Q: The target is phosphohistidine phosphatase, from an unclassified Bacteroidota. Both chains are numbered sequentially as shown.
Target: MKYLLLMRHAKSSWDIPGQPDFERTLNERGKKDAPEMAHRIKKHNFLPQSIVCSPAKRTQKTAKMVAEILKFPEKEIVLETAMYDADIADLLYIIRSFDDEQNHVIMVGHNPGFTGLIGTLTNSLIENLPTAGVALIRFDIKSWKQVAQQSGNLEWFDFPKSKD
Starting nanobody: QVQLVETGGGLVQAGGSLRLSCAASGNIFRVVYMGWFRQAPGKQRELVAAIFEGGFIGYADSVKGRFTISRDNTKGSVYLQMNSLKPEDTAVYYCAAHETDSGGEDYTYWGRGTQVTVSS

Modelled complex:
Amino acid sequence: MKYLLLMRHAKSSWDIPGQPDFERTLNERGKKDAPEMAHRIKKHNFLPQSIVCSPAKRTQKTAKMVAEILKFPEKEIVLETAMYDADIADLLYIIRSFDDEQNHVIMVGHNPGFTGLIGTLTNSLIENLPTAGVALIRFDIKSWKQVAQQSGNLEWFDFPKSKD
Amino acid sequence: QVQLVETGGGLVQAGGSLRLSCAASGNIFRVVYMGWFRQAPGKQRELVAAIFEGGFIGYADSVKGRFTISRDNTKGSVYLQMNSLKPEDTAVYYCAAHETDSGGEDYTYWGRGTQVTVSS
Repeated sequence: MKYLLLMRHAKSSWDIPGQPDFERTLNERGKKDAPEMAHRIKKHNFLPQSIVCSPAKRTQKTAKMVAEILKFPEKEIVLETAMYDADIADLLYIIRSFDDEQNHVIMVGHNPGFTGLIGTLTNSLIENLPTAGVALIRFDIKSWKQVAQQSGNLEWFDFPKSKD
Repeated sequence: QVQLVETGGGLVQAGGSLRLSCAASGNIFRVVYMGWFRQAPGKQRELVAAIFEGGFIGYADSVKGRFTISRDNTKGSVYLQMNSLKPEDTAVYYCAAHETDSGGEDYTYWGRGTQVTVSS
């Protein structure tokens, strides 16, 4: 059994004129939403053995907030440069390269790739993965190298406004 | 500016077939998918079929095995072949393109919709 939790970075801002996209960080809503969703991950009893995130500032900040609440060592967060502006094929390649001794992995990344990835890996069509949204995918496989189209089951899908 | 135009709707008897077409024009920077939504009276709009970047395809459980989505890369057209139609398939069908723009905002472009009516 392999479990992949996809989390899109929390809401970010363009408050600084001329700031490069890579350097954008969380706005006030994002700073509220990321801990809330991390608490929901904890309540769902998902305990990651690895957290892999895009090197963008907003994904790192989101991953650090999640790691703090889950008591995952911040220094063990893996930065994966290929996740920045990754398409679905890039993301599949990254997932298929994960260590097979790690059965519970969190990826913190971006749209459009993550929305497309959920639709590609599972039989569950979702309209969109919002910022700070989470999708837990279970694969009945022995190796991450076996991850392929429709090889996963969407176990949990949630986002900040789902409990209106 | 993106424009989507659907054709091929109409009235059909249960068990029949229809083929919907969607022509897309304009620029889309980051397309997540192109697909078909439907909305029946009094119900929420639902995504029933999608072609994702890279050519990956997904279907809603309610249409698997009966509907086929395809794309003509030459014309940029997207199609929905609907076979074994049921009265429950009666809805307005919308072509859609879903993207995340350069600022990270999610947006869906919608066609005007085409009515599909399946009589018993």
Every structure here is modelled, and every verdict on binding comes from a predicted interface score; nothing has been measured. Round 1 is the swap Y59F, in CDR2. What does Y59 touch?

A: Only the edges of target N123 and L125. Predicted binding is unchanged, so the starting design stays the reference. F59 keeps the same two light contacts, which suggests that the lost hydroxyl was doing little here.

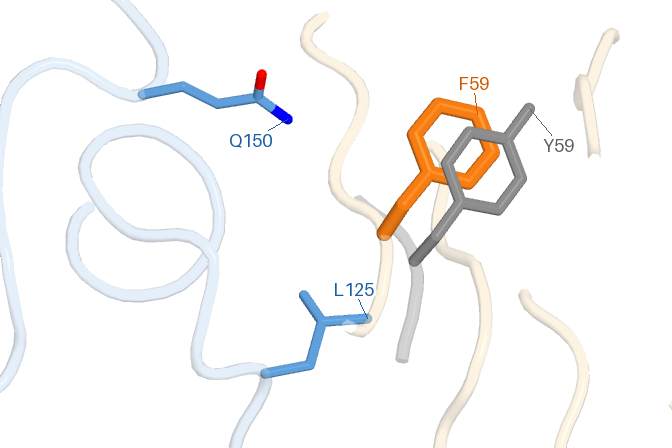
Close-up of Y59F, with the old side chain gray, the new one orange and target residues L125 and Q150 blue. These views use one predicted model apiece and draw its polar contacts as dashes; a bond that most other predictions lack is treated as absent in the text.

Q: Round 2 combines A50S/I57L in CDR2 with D106Y in CDR3. What do those three residues do in the reference?

A: A50 grazes L125, and I57 makes a backbone hydrogen bond to Q149. D106 does far more: a salt bridge with R8, hydrogen bonds to N111 and N128, and close contact with N128. Predicted affinity decreases sharply, and the reference stays. The model gives no trustworthy pose, so new contacts can't be read. Tyrosine has no negative charge to offer R8, a likely part of the loss, but the three swaps can't be separated.

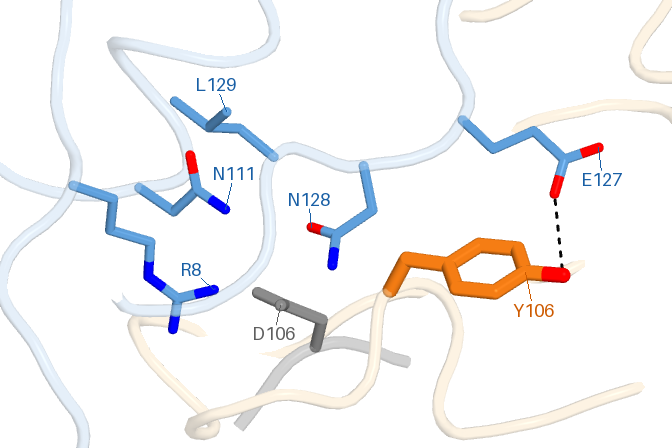
Close-up of D106Y, with target residues R8, N111, E127, N128 and L129.

Q: Round 3 is Y33W/I57Q/D106A. Y33 is in CDR1; what is its role?

A: Its side chain hydrogen-bonds to the backbone of E127. I57 and D106 have the roles just described. Predicted binding is again greatly reduced, and the reference is kept. With no reliable pose, the blame can't be divided, though alanine also removes the charge facing R8.

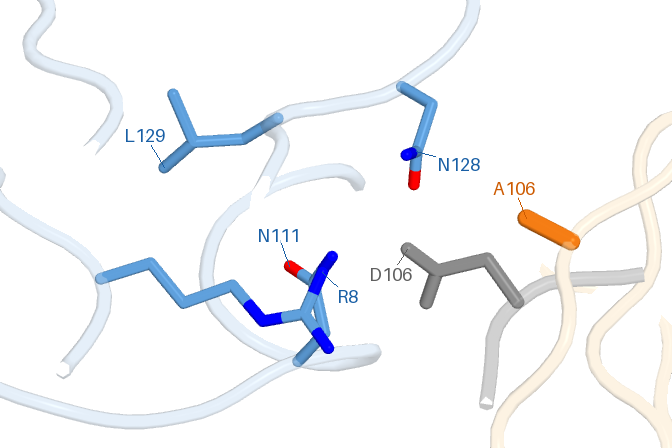
Close-up of D106A, with target residues R8, N111, N128 and L129.

Q: Round 4 is a single swap in CDR3, T100V. What lies against T100?

A: Target N111 and P112. Predicted binding is reduced, and the reference doesn't change. V100 still rests against both residues, but nearby the backbone hydrogen bond from G104 to R8 disappears, as does D106's close contact with N128. The cost seems to come from those neighbours rather than from position 100's own contacts.

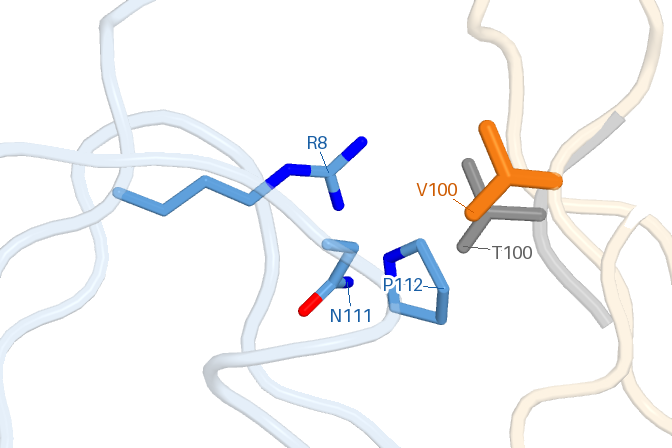
Close-up of T100V, with target residues R8, N111 and P112.

Q: Round 5 is S102R, also in CDR3. Does S102 hold anything?

A: It brushes W14 and D21. Predicted affinity is unchanged, and the reference stays. R102 finds no lasting contact on the target, and R30 in CDR1 loses its contact with P112. Long, charged arginine apparently gains no partner here.

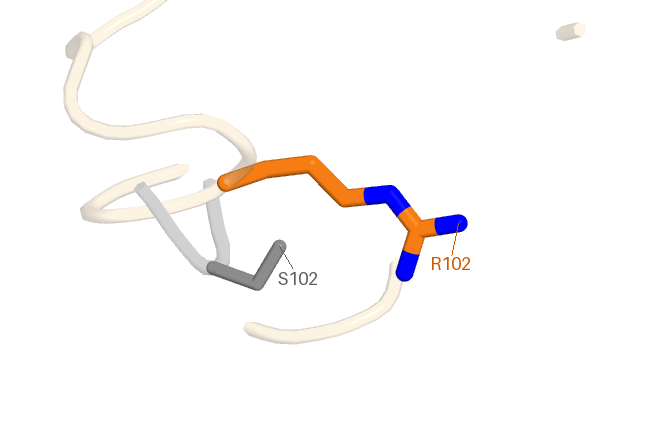
Close-up of S102R, with the old binder laid onto the new pose and no target residue close enough to be drawn.

Q: Round 6 shortens an acid in CDR3: E105D. What is E105 paired with?

A: It forms a salt bridge with target K11. Predicted binding holds level, so the swap isn't carried forward. D105 makes the same salt bridge, which suggests that the charge matters more than the side chain's length.

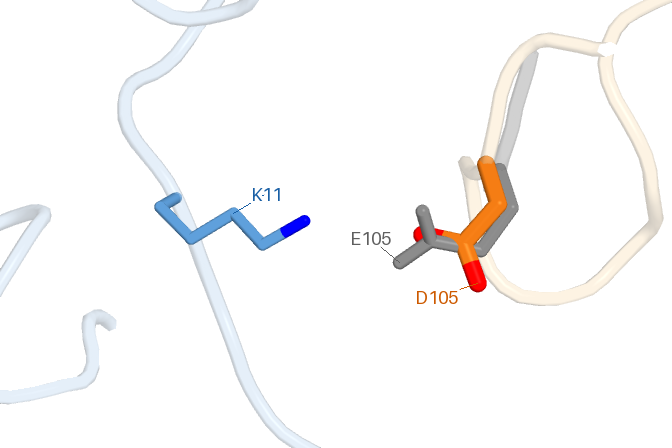
Close-up of E105D, with target residue K11.

Q: Round 7 is V32L in CDR1 with A50N/G58I in CDR2. What do the originals touch?

A: V32 sits against P112 and T115, while A50 and G58 both skim L125. Predicted affinity falls steeply, and the reference stands. No dependable pose emerges. All three replacements are larger, so crowding is a plausible cause, but no single swap can be blamed.

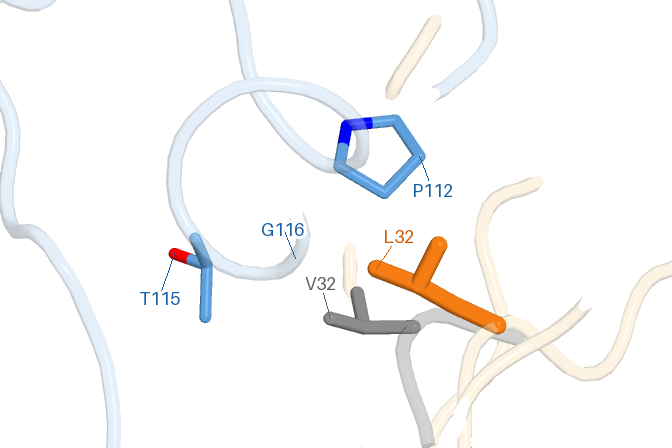
Close-up of V32L, with the variant laid onto the earlier design's pose and target residues P112, T115 and G116.

Q: Round 8 is D106G alone. D106 holds R8, N111 and N128; what happens when its side chain goes?

A: Predicted binding is reduced, and the reference stays. G106 only grazes E127 and N128. There are gains elsewhere, with Y33 reaching P112, A50 reaching L125 and G103 making a backbone hydrogen bond to R8, but Y33 loses its bond to E127. Those gains don't seem to make up for the missing acid, the only swap in this round.

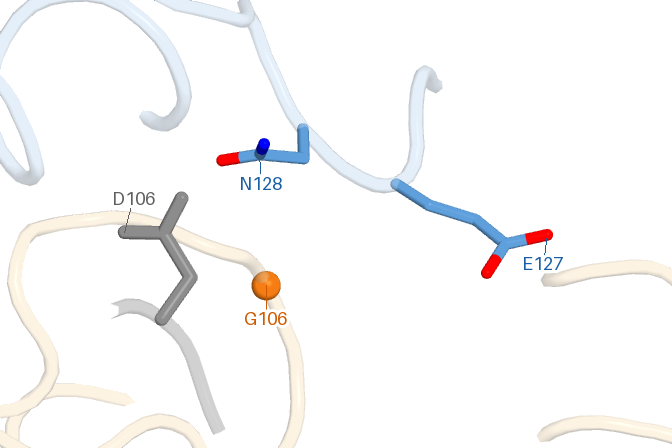
Close-up of D106G, with the old binder laid onto the new pose and target residues E127 and N128.

Q: Round 9 is F52S in CDR2. What surrounds F52?

A: Target G116, G119 and L125. Predicted affinity drops drastically from this one swap, and the reference is unchanged. The pose can't be trusted, so there are no new contacts to report. Serine is small and polar, and probably can't fill the space an aromatic ring covers on this partly greasy patch.

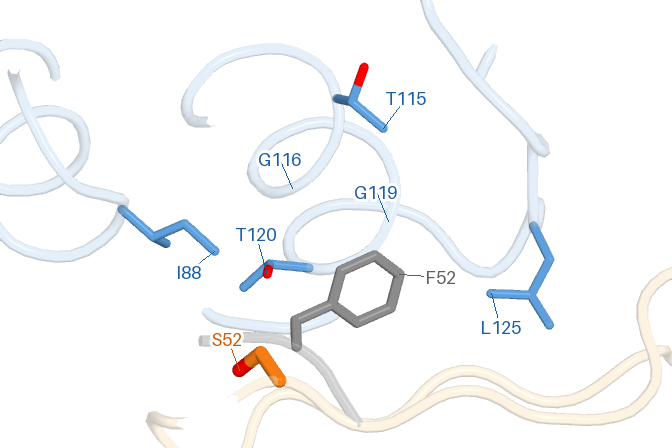
Close-up of F52S, with the variant laid onto the earlier design's pose and target residues I88, T115, G116, G119, T120 and L125.

Q: Round 10 is G104D in CDR3. G104 has no side chain, so what does it contribute?

A: A backbone hydrogen bond to R8. Predicted binding is improved, and G104D becomes part of the reference. D104 keeps that bond and adds salt bridges with R24 and R58, plus a hydrogen bond and close contact with H9. A few contacts fade, including D106's hydrogen bond to N111. The likely reason for the gain is a negative charge placed among positive target residues.

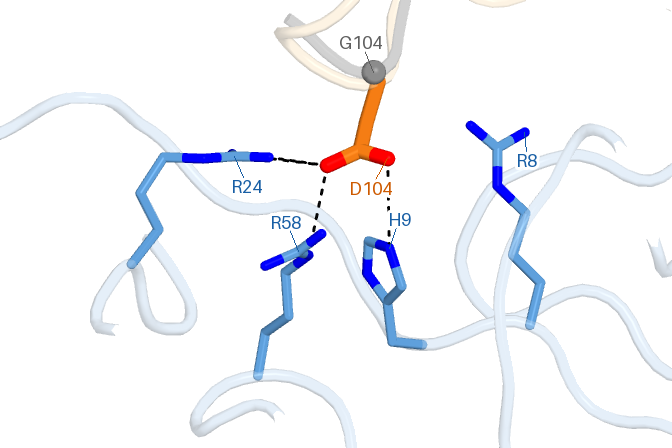
Close-up of G104D, with target residues R8, H9, R24 and R58.

Q: Round 11, on that new reference, is F52A/F56L/D104T. What is at stake?

A: F52 now also touches I88, besides G116, G119 and L125. F56, its CDR2 neighbour, lies against I88, L92, T120 and Q149, and D104 has its salt bridges. Predicted affinity decreases severely, and the reference stays. The pose is unreliable. Two aromatic rings and one charge vanish together, which fits the loss without ranking the three.

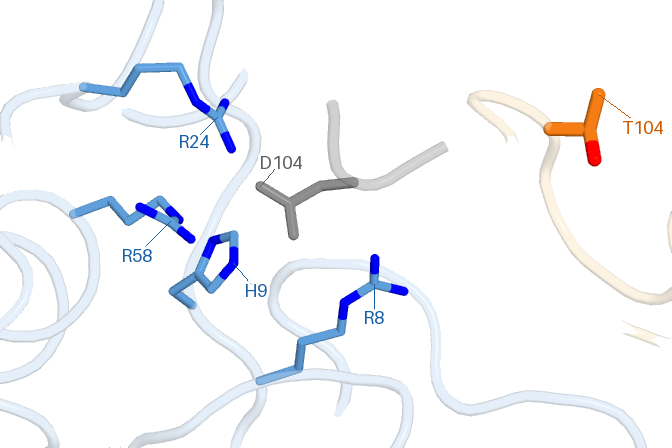
Close-up of D104T, with the variant laid onto the earlier design's pose and target residues R8, H9, R24 and R58.

Q: Round 12 is V32I by itself. V32 touches P112 and T115; does one more carbon matter?

A: Not by these predictions: binding is unchanged, and the reference keeps V32. I32 meets the same two residues, and only F56's contact with Q149 is lost. The two side chains are similar enough in size and greasiness to be interchangeable here.

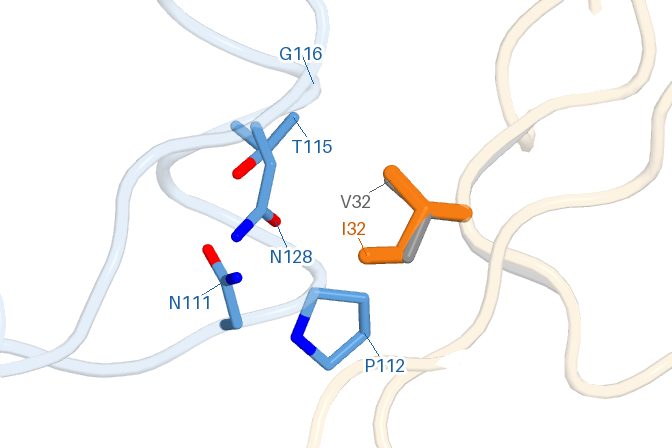
Close-up of V32I, with target residues N111, P112, T115, G116 and N128.

Q: Round 13 is Y33F/G103S/D106R. What do these residues do in the reference?

A: Y33 bonds to the backbone of E127, G103 skirts W14 and R24, and D106 has its salt bridge with R8 and hydrogen bond to N128. Predicted binding is far weaker, and the reference is retained. No pose can be relied on. R106 would bring positive charge towards R8, a probable clash of like charges, though the other swaps may contribute.

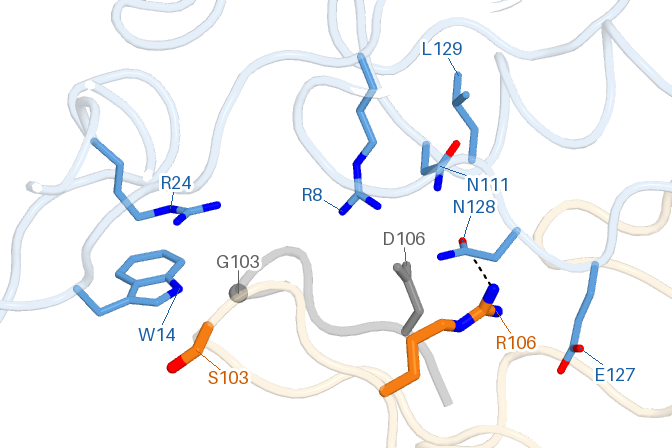
Close-up of D106R and G103S, with target residues R8, W14, R24, N111, E127, N128 and L129.

Q: Round 14 is F52Y/G58R/D104F. F52 and D104 are familiar; what about G58?

A: It lightly touches G119 and L125. Predicted affinity decreases heavily, and the reference remains. There is again no credible pose. Phenylalanine can't replace D104's charge opposite R24 and R58, which may be enough to hurt, but the effects of F52Y and G58R stay hidden.

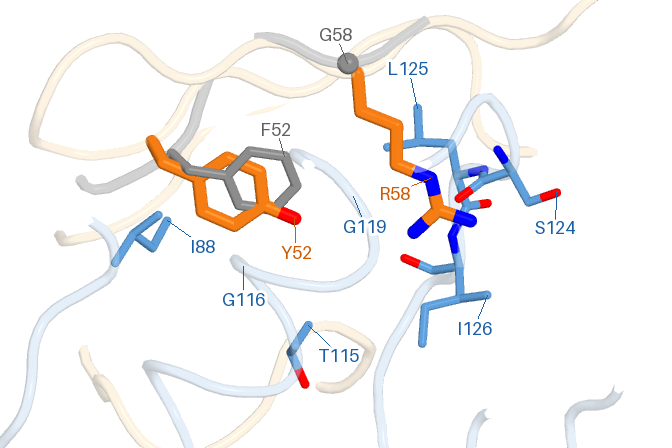
Close-up of F52Y and G58R, with the variant laid onto the earlier design's pose and target residues I88, T115, G116, G119, S124, L125 and I126.

Q: Round 15 is F52Y/T100V/G103S. Here T100 touches N111, G103 skims W14 and R24, and F52 has the contacts given in round 11. How does the trio fare?

A: Predicted binding is improved, and all three swaps enter the reference. Y52 lies against T115, L125 and I126, and its side chain hydrogen-bonds to the backbone of I126. S103 hydrogen-bonds to W14, while V100 only grazes R8 and N111. E53 moves from D87, a like charge, to P112. Tyrosine keeps an aromatic ring and adds a polar group, which may help, but the gain belongs to the trio.

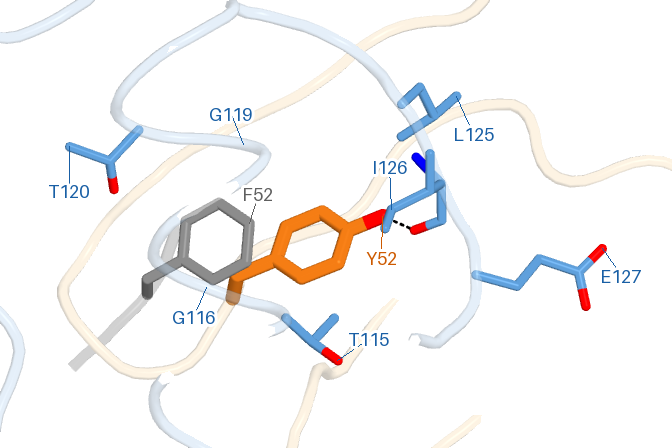
Close-up of F52Y, with target residues T115, G116, G119, T120, L125, I126 and E127.

Q: Round 16 is V32I/E53P/S102R. What do the old residues touch now?

A: V32 meets P112 and T115, E53 rests on P112, and S102 brushes W14, D21 and R24. Predicted affinity decreases greatly, and the reference holds. I32 adds contact with N111, and R102 makes a backbone hydrogen bond to W14, but P53 barely meets I88 and P112, and S103 loses its bond to W14. The contacts alone don't explain so large a drop.

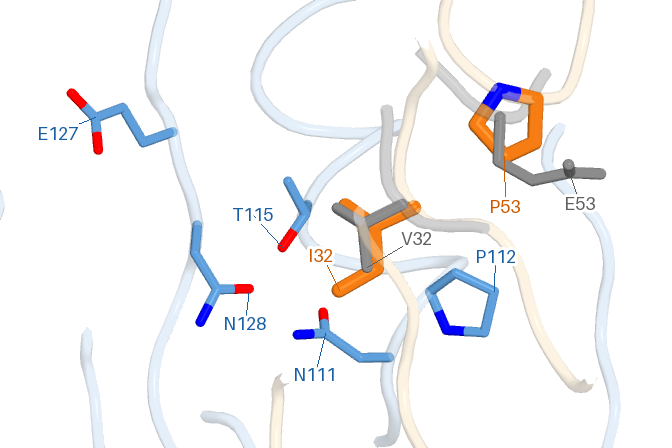
Close-up of V32I and E53P, with target residues N111, P112, T115, E127 and N128.

Q: Round 17 is F29S/V32I/S102R. F29 is in CDR1; does it reach the target?

A: No, it has no steady contact; V32 and S102 are as in round 16. Predicted binding is reduced, and the reference stays. S29 also touches nothing, I32 adds N111, and R102 lies against W14. R30 loses P112. More contact at two swapped positions doesn't bring a better prediction, and the cause is unclear.

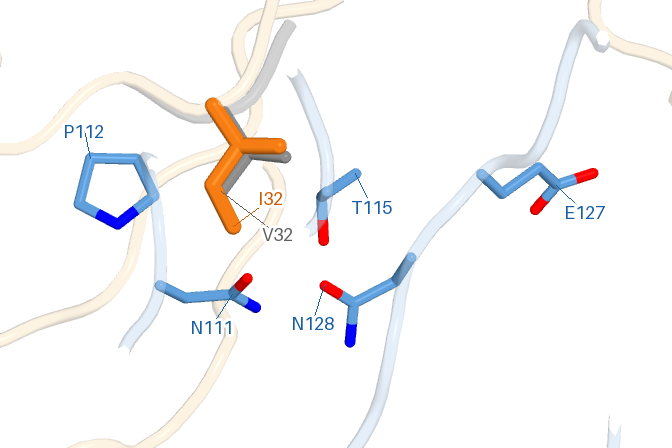
Close-up of V32I, with target residues N111, P112, T115, E127 and N128.

Q: Round 18 is S102R alone, on the present reference, where S102 lightly touches W14, D21 and R24. Is it still neutral?

A: No: predicted affinity decreases, and the reference is kept. R102 gains a backbone hydrogen bond to W14, so the listed contacts don't explain the loss. Arginine's positive charge near R24 may be unwelcome.

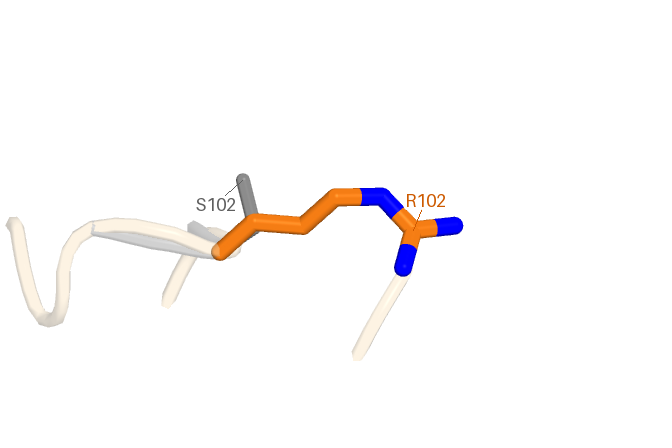
Close-up of S102R, with no target residue close enough to be drawn.

Q: Which design is best overall, then?

A: The reference from round 15, which carries F52Y/T100V/G103S/G104D. Its predicted affinity is far higher than the starting design's.
Final nanobody: QVQLVETGGGLVQAGGSLRLSCAASGNIFRVVYMGWFRQAPGKQRELVAAIYEGGFIGYADSVKGRFTISRDNTKGSVYLQMNSLKPEDTAVYYCAAHEVDSSDEDYTYWGRGTQVTVSS

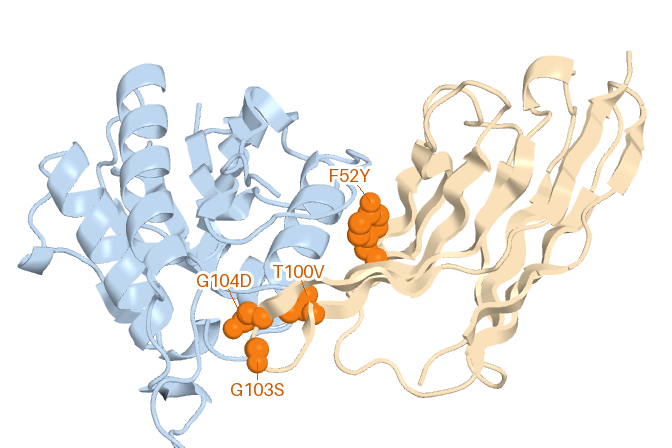
The whole final complex, with the target pale blue, the binder pale orange and the side chains that differ from the start shown as orange spheres.

Q: What does this target want from a binder?

A: The predictions favor acids in CDR3 facing the target's positive residues. D104 serves R24 and R58, and its gain is isolated. D106 serves R8 and N128; removing its side chain alone hurts, and every other replacement sits in a combination that fails badly. At 105, either acid suits K11.

CDR2 needs an aromatic residue at 52, against T115, L125 and I126. Serine alone is ruinous there; tyrosine appears in both a failed trio and the improved one, so its own merit is unproven. F56 is best kept, though its only test is a shared failure.

In CDR1, V32 suits P112 and T115, and isoleucine does equally well alone. Y33, beside E127, has never been changed on its own.

What to avoid is losing the acids at 104 and 106, putting a small side chain at 52, and placing arginine at 102, which is neutral at first but harmful in the final design. Serine at 103 and valine at 100 are favored only as part of the winning trio; valine alone lowers predicted binding in the starting design.